# Shaping a minibinder against a bacterial nucleotidyltransferase

The surface we are looking at belongs to a bacterial nucleotidyltransferase. It is mostly helical, with exposed nonpolar side chains, aspartates and arginines along the edge, and an adjoining loop bearing a histidine. A 64-residue minibinder covers it. Every structure and effect here comes from a prediction model, and real binding may differ.

Target sequence: MAEKALATLKELAFLEDPSPVERDAAIQRFEYTFEAFWKALQAYLREKEGLEGASPKGVIRLAREVGLLRDEEARLALGMVDDRSLTVHTYNEPLARAIFRRLPDYARLMEQVLGRLRR

Starting binder sequence: SEEEEYRRDLDGLANTFLDLLDDLPGGVGDEEFERIVDSMPESERELLDLAREKFRRRKRERGQ

Predicted complex (target, then binder):
């Protein structure tokens, strides 16, 4: 699920000089990983806190409110949602390059947060 | 309201779009910015109009 998707993203996200194919693959893996990630957060909040978030940003804000995310982590996660919204336009190479540069931080964040859900 | 939320989200997305481009080494120049914007679909017109306005404003603030 989210952990498996994250592993695939990590294979490409830390490349220093990715080819266009590797970059496009990394962005696609980010799309799938982010979807699985926010769904994992949603399920956690429902099961552990009795809270239902209906959108990625709603789920992230609830996660901050219950103490699962620090303020800085929530800010970064909300930024992920916006970048995810723009991935439909990564046929624009400059935009694809710009999003790729943020993937290492996003992968680290998602890994840390997913680890907290297992506790 | 729903309209105020939409405007806030749209404004934020335009800022994110420009921040992404500004973070590229050397940023993007006028010609490249217009190529990117011109390639985007008509359905994004509100976002792109706002992005153009913000791009010009950021340029003025930098003295360019």
């Amino acid at each position: 699920m989210a952990e498996k998707a994250l592993a695939t993203l990590k294979e490409l996200a830390f490349l220093e000089d990715p080819s266009p194919v590797e970059r496009d693959a990394a962005i696609q893996r980010f799309e799938y990983t982010f979807e699985a990630f926010w769904k994992a957060l949603q399920a956690y909040l429902r099961e552990k806190e009795g809270l239902e978030g209906a959108s990625p940003k709603g789920v992230i804000r609830l996660a901050r409110e219950v103490g699962l995310l620090r303020d800085e982590e929530a800010r970064l996660a909300l930024g992920m949602v916006d970048d995810r919204s723009l991935t439909v336009h990564t046929y624009n190479e400059p935009l694809a390059r710009a999003i790729f540069r943020r993937l290492p931080d996003y992968a680290r964040l998602m890994e840390q947060v997913l680890g907290r859900l297992r506790r | 309201s729903e309209e105020e939320e939409y405007r806030r989200d749209l404004d934020g997305l335009a800022n994110t779009f420009l921040d992404l481009l500004d973070d590229l080494p050397g940023g993007v120049g006028d010609e490249e910015f217009e190529r990117i914007v011109d390639s985007m679909p008509e359905s994004e017109r509100e976002l792109l109009d706002l992005a153009r306005e913000k791009f010009r404003r950021r340029k003025r603030e930098r003295g360019q």

The binder's first helix lies across target Asp82, Leu86, Leu95 and Ala98, while its second helix and the following loop meet target His89, Asn92 and Pro94. Substitutions are always in the binder, and each round is compared with the current lead, the best design so far.

## Round 1: Leu24→Met

Leu24, just past the first helix, rests on target Pro94, Arg97 and Ala98. With methionine, the design is predicted to bind more weakly. No reliable pose emerges; perhaps the flexible chain fills this spot less well than branched leucine.

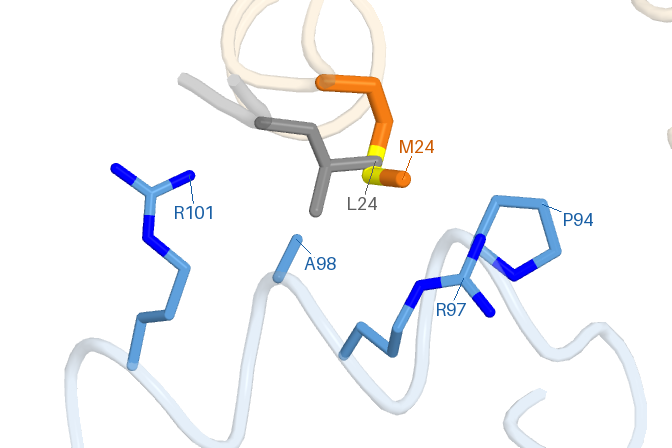
Leu24→Met near target Pro94, Arg97, Ala98 and Arg101, with the old side chain gray, the new one orange and target residues blue. In every panel, a dashed line is a polar contact in that particular model; the text follows the consensus of the predictions, so the two can differ.

## Round 2: Leu20→Ala + Leu21→Trp + Pro41→Ile

In the first helix, Leu20 nestles among target Asp83, Leu95, Ala98, Ile99 and Arg102, and Leu21 grazes Pro94. The loop residue Pro41 leans on target His89. Predicted binding is much weaker. The model cannot place this variant confidently, and we cannot separate the three effects.

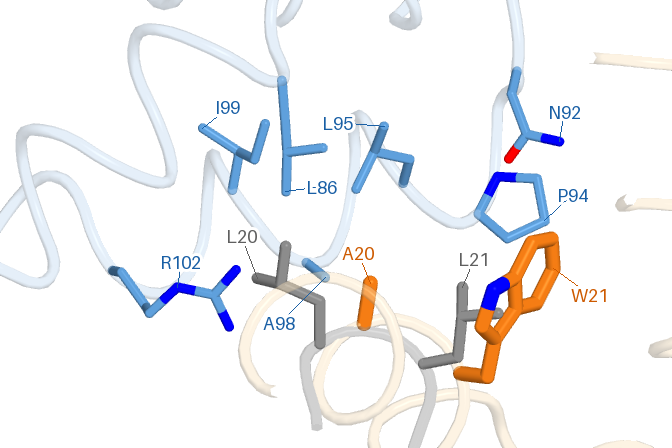
Leu20→Ala and Leu21→Trp near target Pro94, Leu95, Ala98 and Ile99.

## Round 3: Thr16→Ser

Thr16, in the first helix, touches and hydrogen-bonds to target Asp82. The serine version is predicted to bind much more tightly and becomes the current lead. Serine keeps the same contacts, so they don't explain the gain; its better fit in helices may contribute.

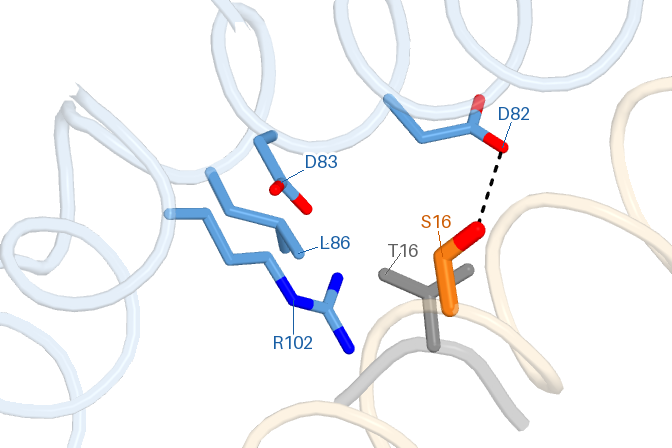
Thr16→Ser beside target Asp82, Asp83 and Leu86.

## Round 4: Arg8→Glu + Gly12→Asn + Asp19→Ser

Along the first helix, Arg8 sits near the like-charged target Arg61, Gly12 skims Asp82, and Asp19 skims Arg102. Together, the substitutions are predicted to weaken binding greatly. Glu8 finds no steady partner, Asn12 brushes target Lys57 and Asp82, and Ser19 hydrogen-bonds to Arg102. None of this accounts for the loss.

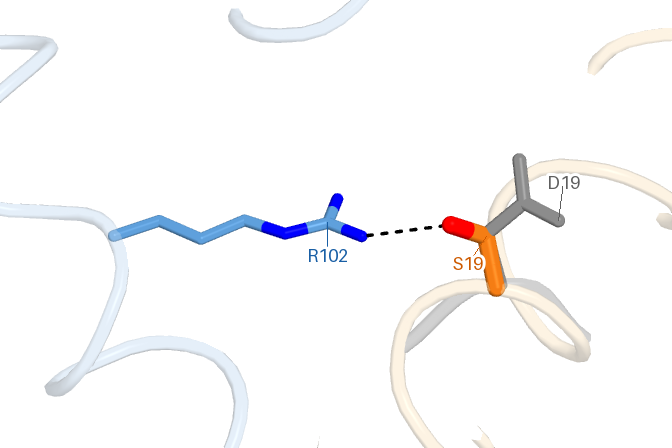
Asp19→Ser beside target Arg102.

## Round 5: Leu20→Ala

Now Leu20, seated against target Leu95, Ala98 and Ile99, changes alone. The design is predicted to bind more weakly. Alanine only grazes target Ala98 and Arg102, and a new backbone hydrogen bond between binder Asp23 and target Arg101 apparently cannot repay the lost packing.

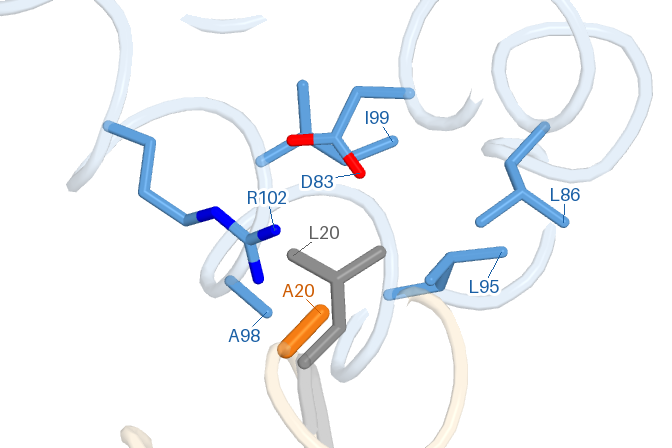
Leu20→Ala facing target Leu95, Ala98, Ile99 and Arg102.

## Round 6: Leu20→Phe

The same leucine, in its largely nonpolar hollow, becomes aromatic. Binding is predicted to be far weaker. With no dependable pose, we can only suspect that the ring is too bulky.

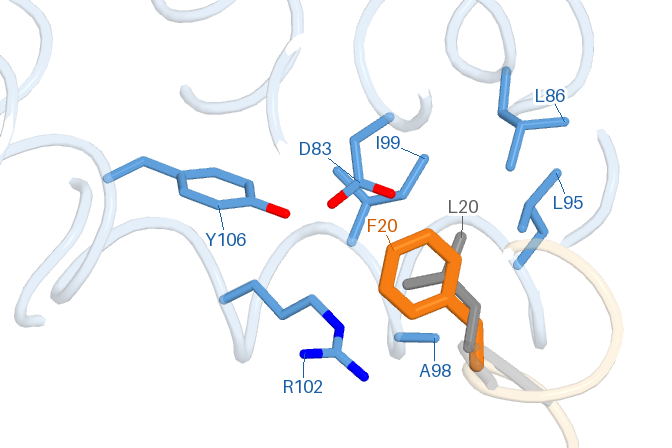
Leu20→Phe among target Leu86, Leu95, Ile99 and Tyr106.

## Round 7: Leu20→Glu

Leu20 also touches target Asp83 and Arg102, and here it gives way to an acid. The model predicts much weaker binding. The pose is uncertain, but burying a negative charge near Asp83 would plausibly cost more than pairing with Arg102 could return.

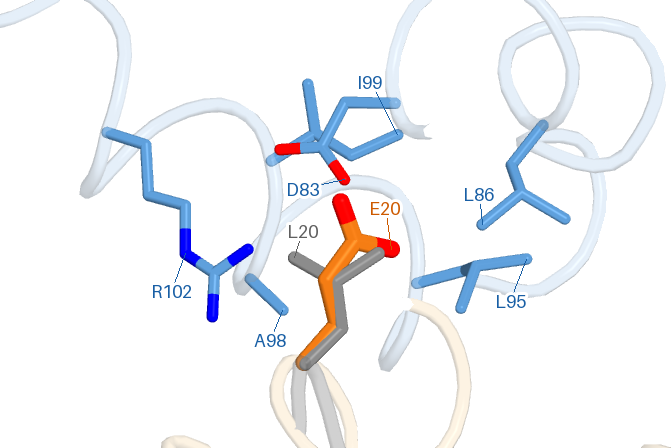
Leu20→Glu, laid onto the earlier design's pose, near target Asp83, Leu95 and Arg102.

## Round 8: Leu48→Trp

Leu48, in the third helix, has no steady contact with the target. This variant is predicted to bind more tightly and takes over as the current lead. Tryptophan reaches target His89, while binder Glu44 stops packing there but keeps its hydrogen bond. The large ring probably covers histidine surface that leucine cannot reach.

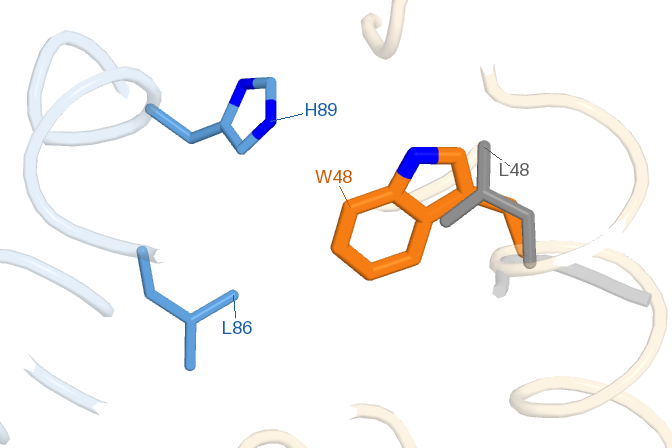
Leu48→Trp near target Leu86 and His89.

## Round 9: Leu24→Phe

We return to Leu24, lying on target Pro94, Arg97 and Ala98. Phenylalanine is predicted to bind more weakly. It keeps those partners and adds target Arg101, so the contacts offer no explanation, though shape may matter more than reach.

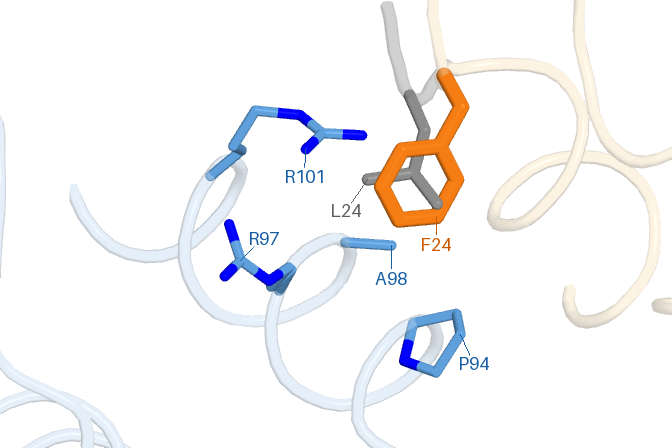
Leu24→Phe against target Pro94, Arg97, Ala98 and Arg101.

## Round 10: Leu24→Lys

On that same patch, leucine becomes positively charged. Predicted binding falls sharply. Lysine loses the packing and merely brushes target Arg101, probably repelled by the neighbouring arginines.

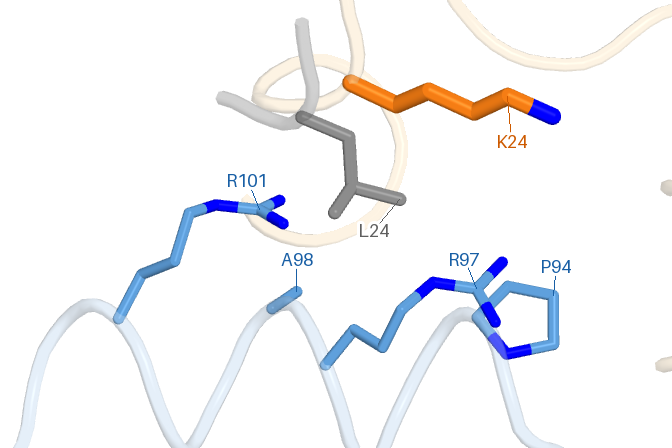
Leu24→Lys near target Pro94, Arg97 and Arg101.

## Round 11: Pro41→Arg

Pro41 sits in the loop after the second helix, against target His89. With arginine, the design is predicted to bind far more weakly. The His89 contact survives, so the cost may lie in losing proline's restraint on the loop.

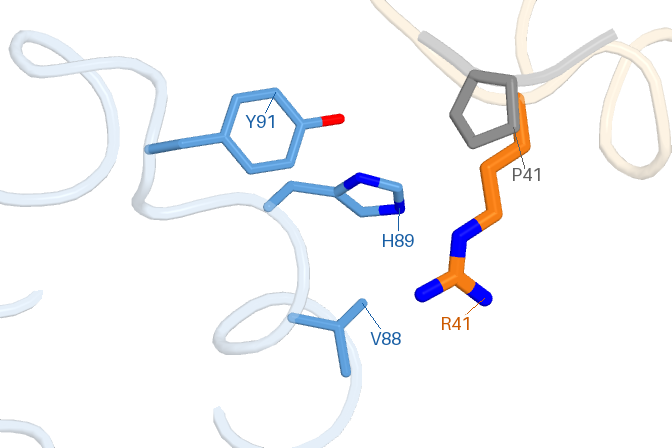
Pro41→Arg beside target Val88, His89 and Tyr91.

## Round 12: Glu44→His

Further along that loop, Glu44 hydrogen-bonds to target His89. Much weaker binding is predicted for the substitution. The new histidine hardly reaches His89, which suggests that the lost hydrogen bond matters.

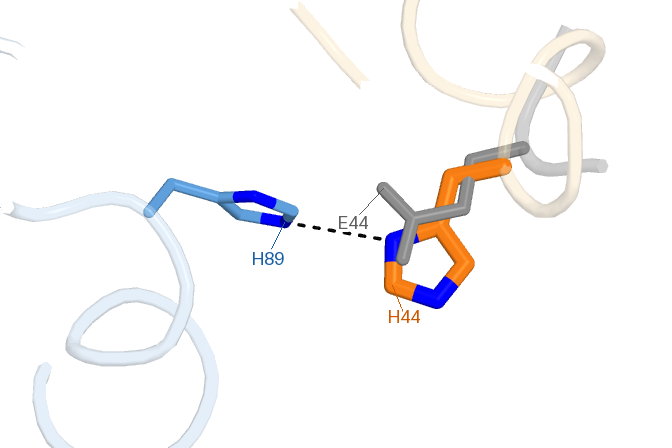
Glu44→His beside target His89.

## Round 13: Tyr6→Glu + Ser16→Thr + Leu24→Asp

Tyr6, in the first helix, has no steady target partner; Ser16 hydrogen-bonds to target Asp82; and Leu24 covers Pro94, Arg97 and Ala98. The combination is predicted to bind much more weakly.

Glu6 remains unengaged, Thr16 keeps the bond and adds target Leu86, and Asp24 touches Pro94 and forms salt bridges with Arg97 and Arg101. Elsewhere, binder Leu13 gains target Ser85 and binder Ile36 loses Pro94. Undoing round 3 probably contributes, and the salt bridges do not rescue the design.

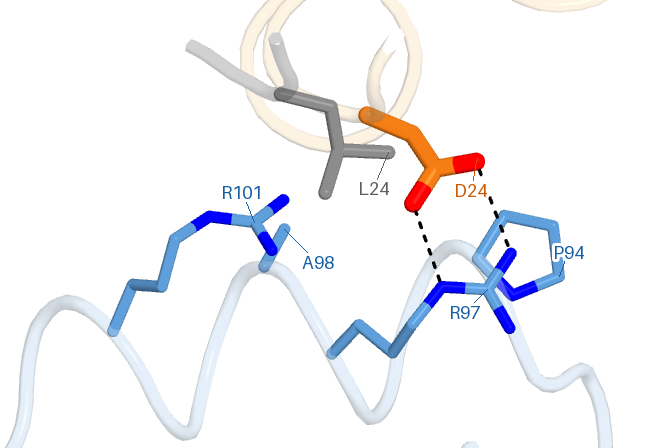
Leu24→Asp near target Pro94, Arg97 and Arg101.

## Round 14: Leu13→Met + Pro25→Val + Pro41→Ala

Leu13, in the first helix, lies against target Asp82 and Leu86, while the loop prolines Pro25 and Pro41 touch target Arg101 and His89, respectively. The prediction is for far weaker binding. No trustworthy pose remains; looser loops and altered packing are both possible causes.

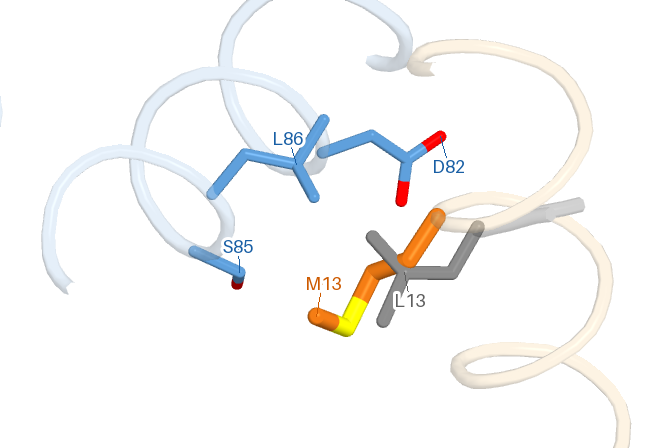
Leu13→Met beside target Asp82, Ser85 and Leu86.

## Round 15: Ser16→Arg + Asp23→Ser + Phe55→Tyr

Ser16 hydrogen-bonds to target Asp82, Asp23 forms a salt bridge with target Arg102 from the end of the first helix, and Phe55, in the third, has no steady target contact. This design is predicted to bind more tightly, and all three substitutions enter the current lead.

Arg16 packs on target Asp82, forms a salt bridge with Asp83 and hydrogen-bonds to Tyr106, despite the like charge of nearby Arg102. Ser23 gives up the salt bridge and grazes target Ala98 and Arg101, and Tyr55 stays unengaged. Binder Leu21 settles onto target Pro94, and Leu20 leaves Arg102. Arginine suits the acidic patch, but we cannot credit it alone.

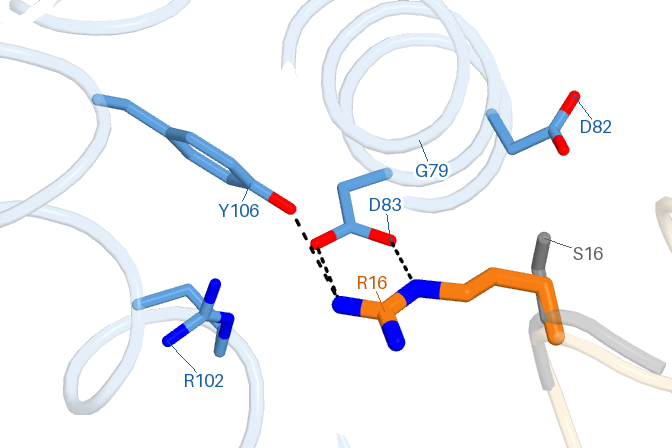
Ser16→Arg among target Asp82, Asp83, Arg102 and Tyr106.

## Round 16: Leu13→Ala + Leu20→Pro + Glu44→Trp

Leu13 rests on target Asp82 and Leu86, Leu20 fills the hollow by Leu95 and Ile99, and Glu44 hydrogen-bonds to His89. The variant is predicted to bind far more weakly. Its placement is unreliable, but each substitution plausibly removes an interaction, and proline may also break the helix.

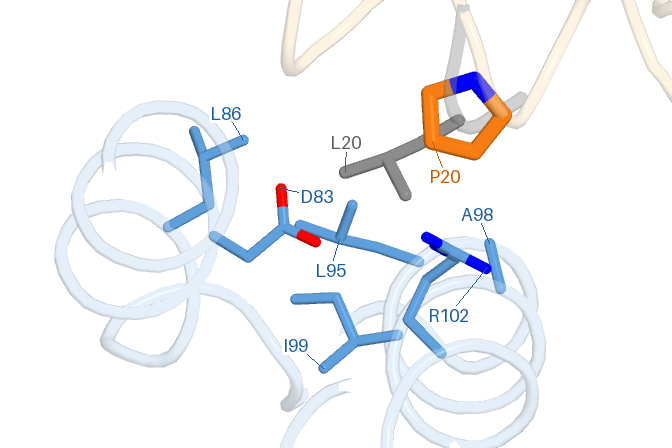
Leu20→Pro, laid onto the earlier design's pose, near target Leu95, Ala98 and Ile99.

## Round 17: Ile36→Leu

Ile36, in the second helix, presses on target Asn92 and Pro94. Its isomer leucine is predicted to bind more weakly. The partners are unchanged, leaving the cause unclear; isoleucine's branching may simply fit better.

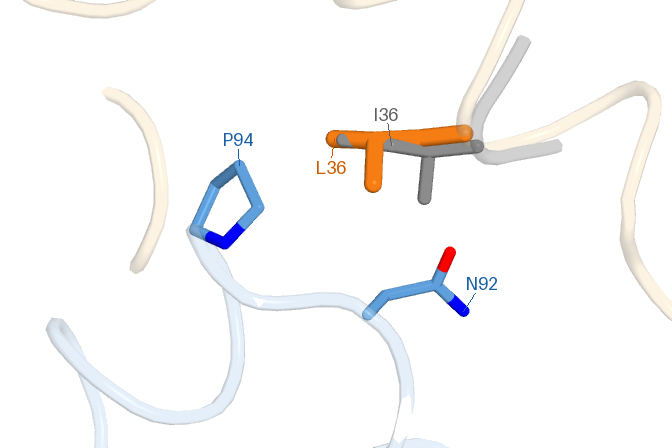
Ile36→Leu against target Asn92 and Pro94.

## What this target wants from a binder

The best design comes from round 15 and differs from the start by Thr16→Arg + Asp23→Ser + Leu48→Trp + Phe55→Tyr. It is predicted to bind much more tightly than the start, with a confidently modelled interface.

Final binder sequence: SEEEEYRRDLDGLANRFLDLLDSLPGGVGDEEFERIVDSMPESERELWDLAREKYRRRKRERGQ

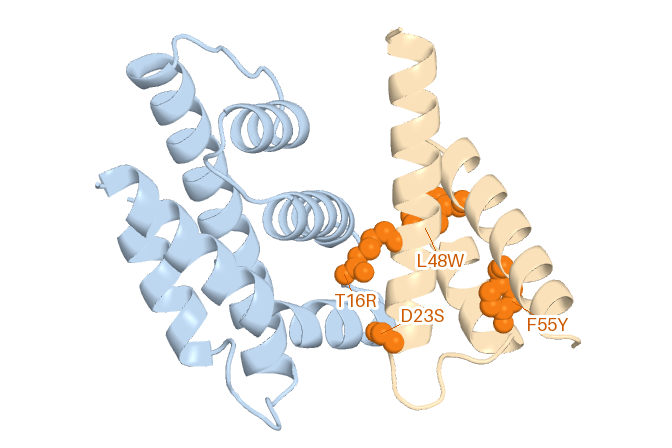
The final complex, with the target pale blue, the binder pale orange and side chains that differ from the start as orange spheres.

The predictions favor medium-sized, branched, nonpolar side chains at the centre: binder Leu20 against target Leu95, Ala98 and Ile99, and Leu24 and Ile36 around target Pro94. Binder Leu13, Phe17 and Leu21 extend this packing, though none is tested alone. At binder position 16, facing the target's aspartates, serine is favored over threonine, and arginine works in combination with Ser23 and Tyr55.

Around target His89, the predictions favor the binder's rigid Pro41, hydrogen-bonding Glu44 and broad Trp48 ring. They argue against shrinking, enlarging or charging Leu20, putting methionine, phenylalanine or lysine at position 24, and trading away the loop's proline or glutamate for the residues tried here.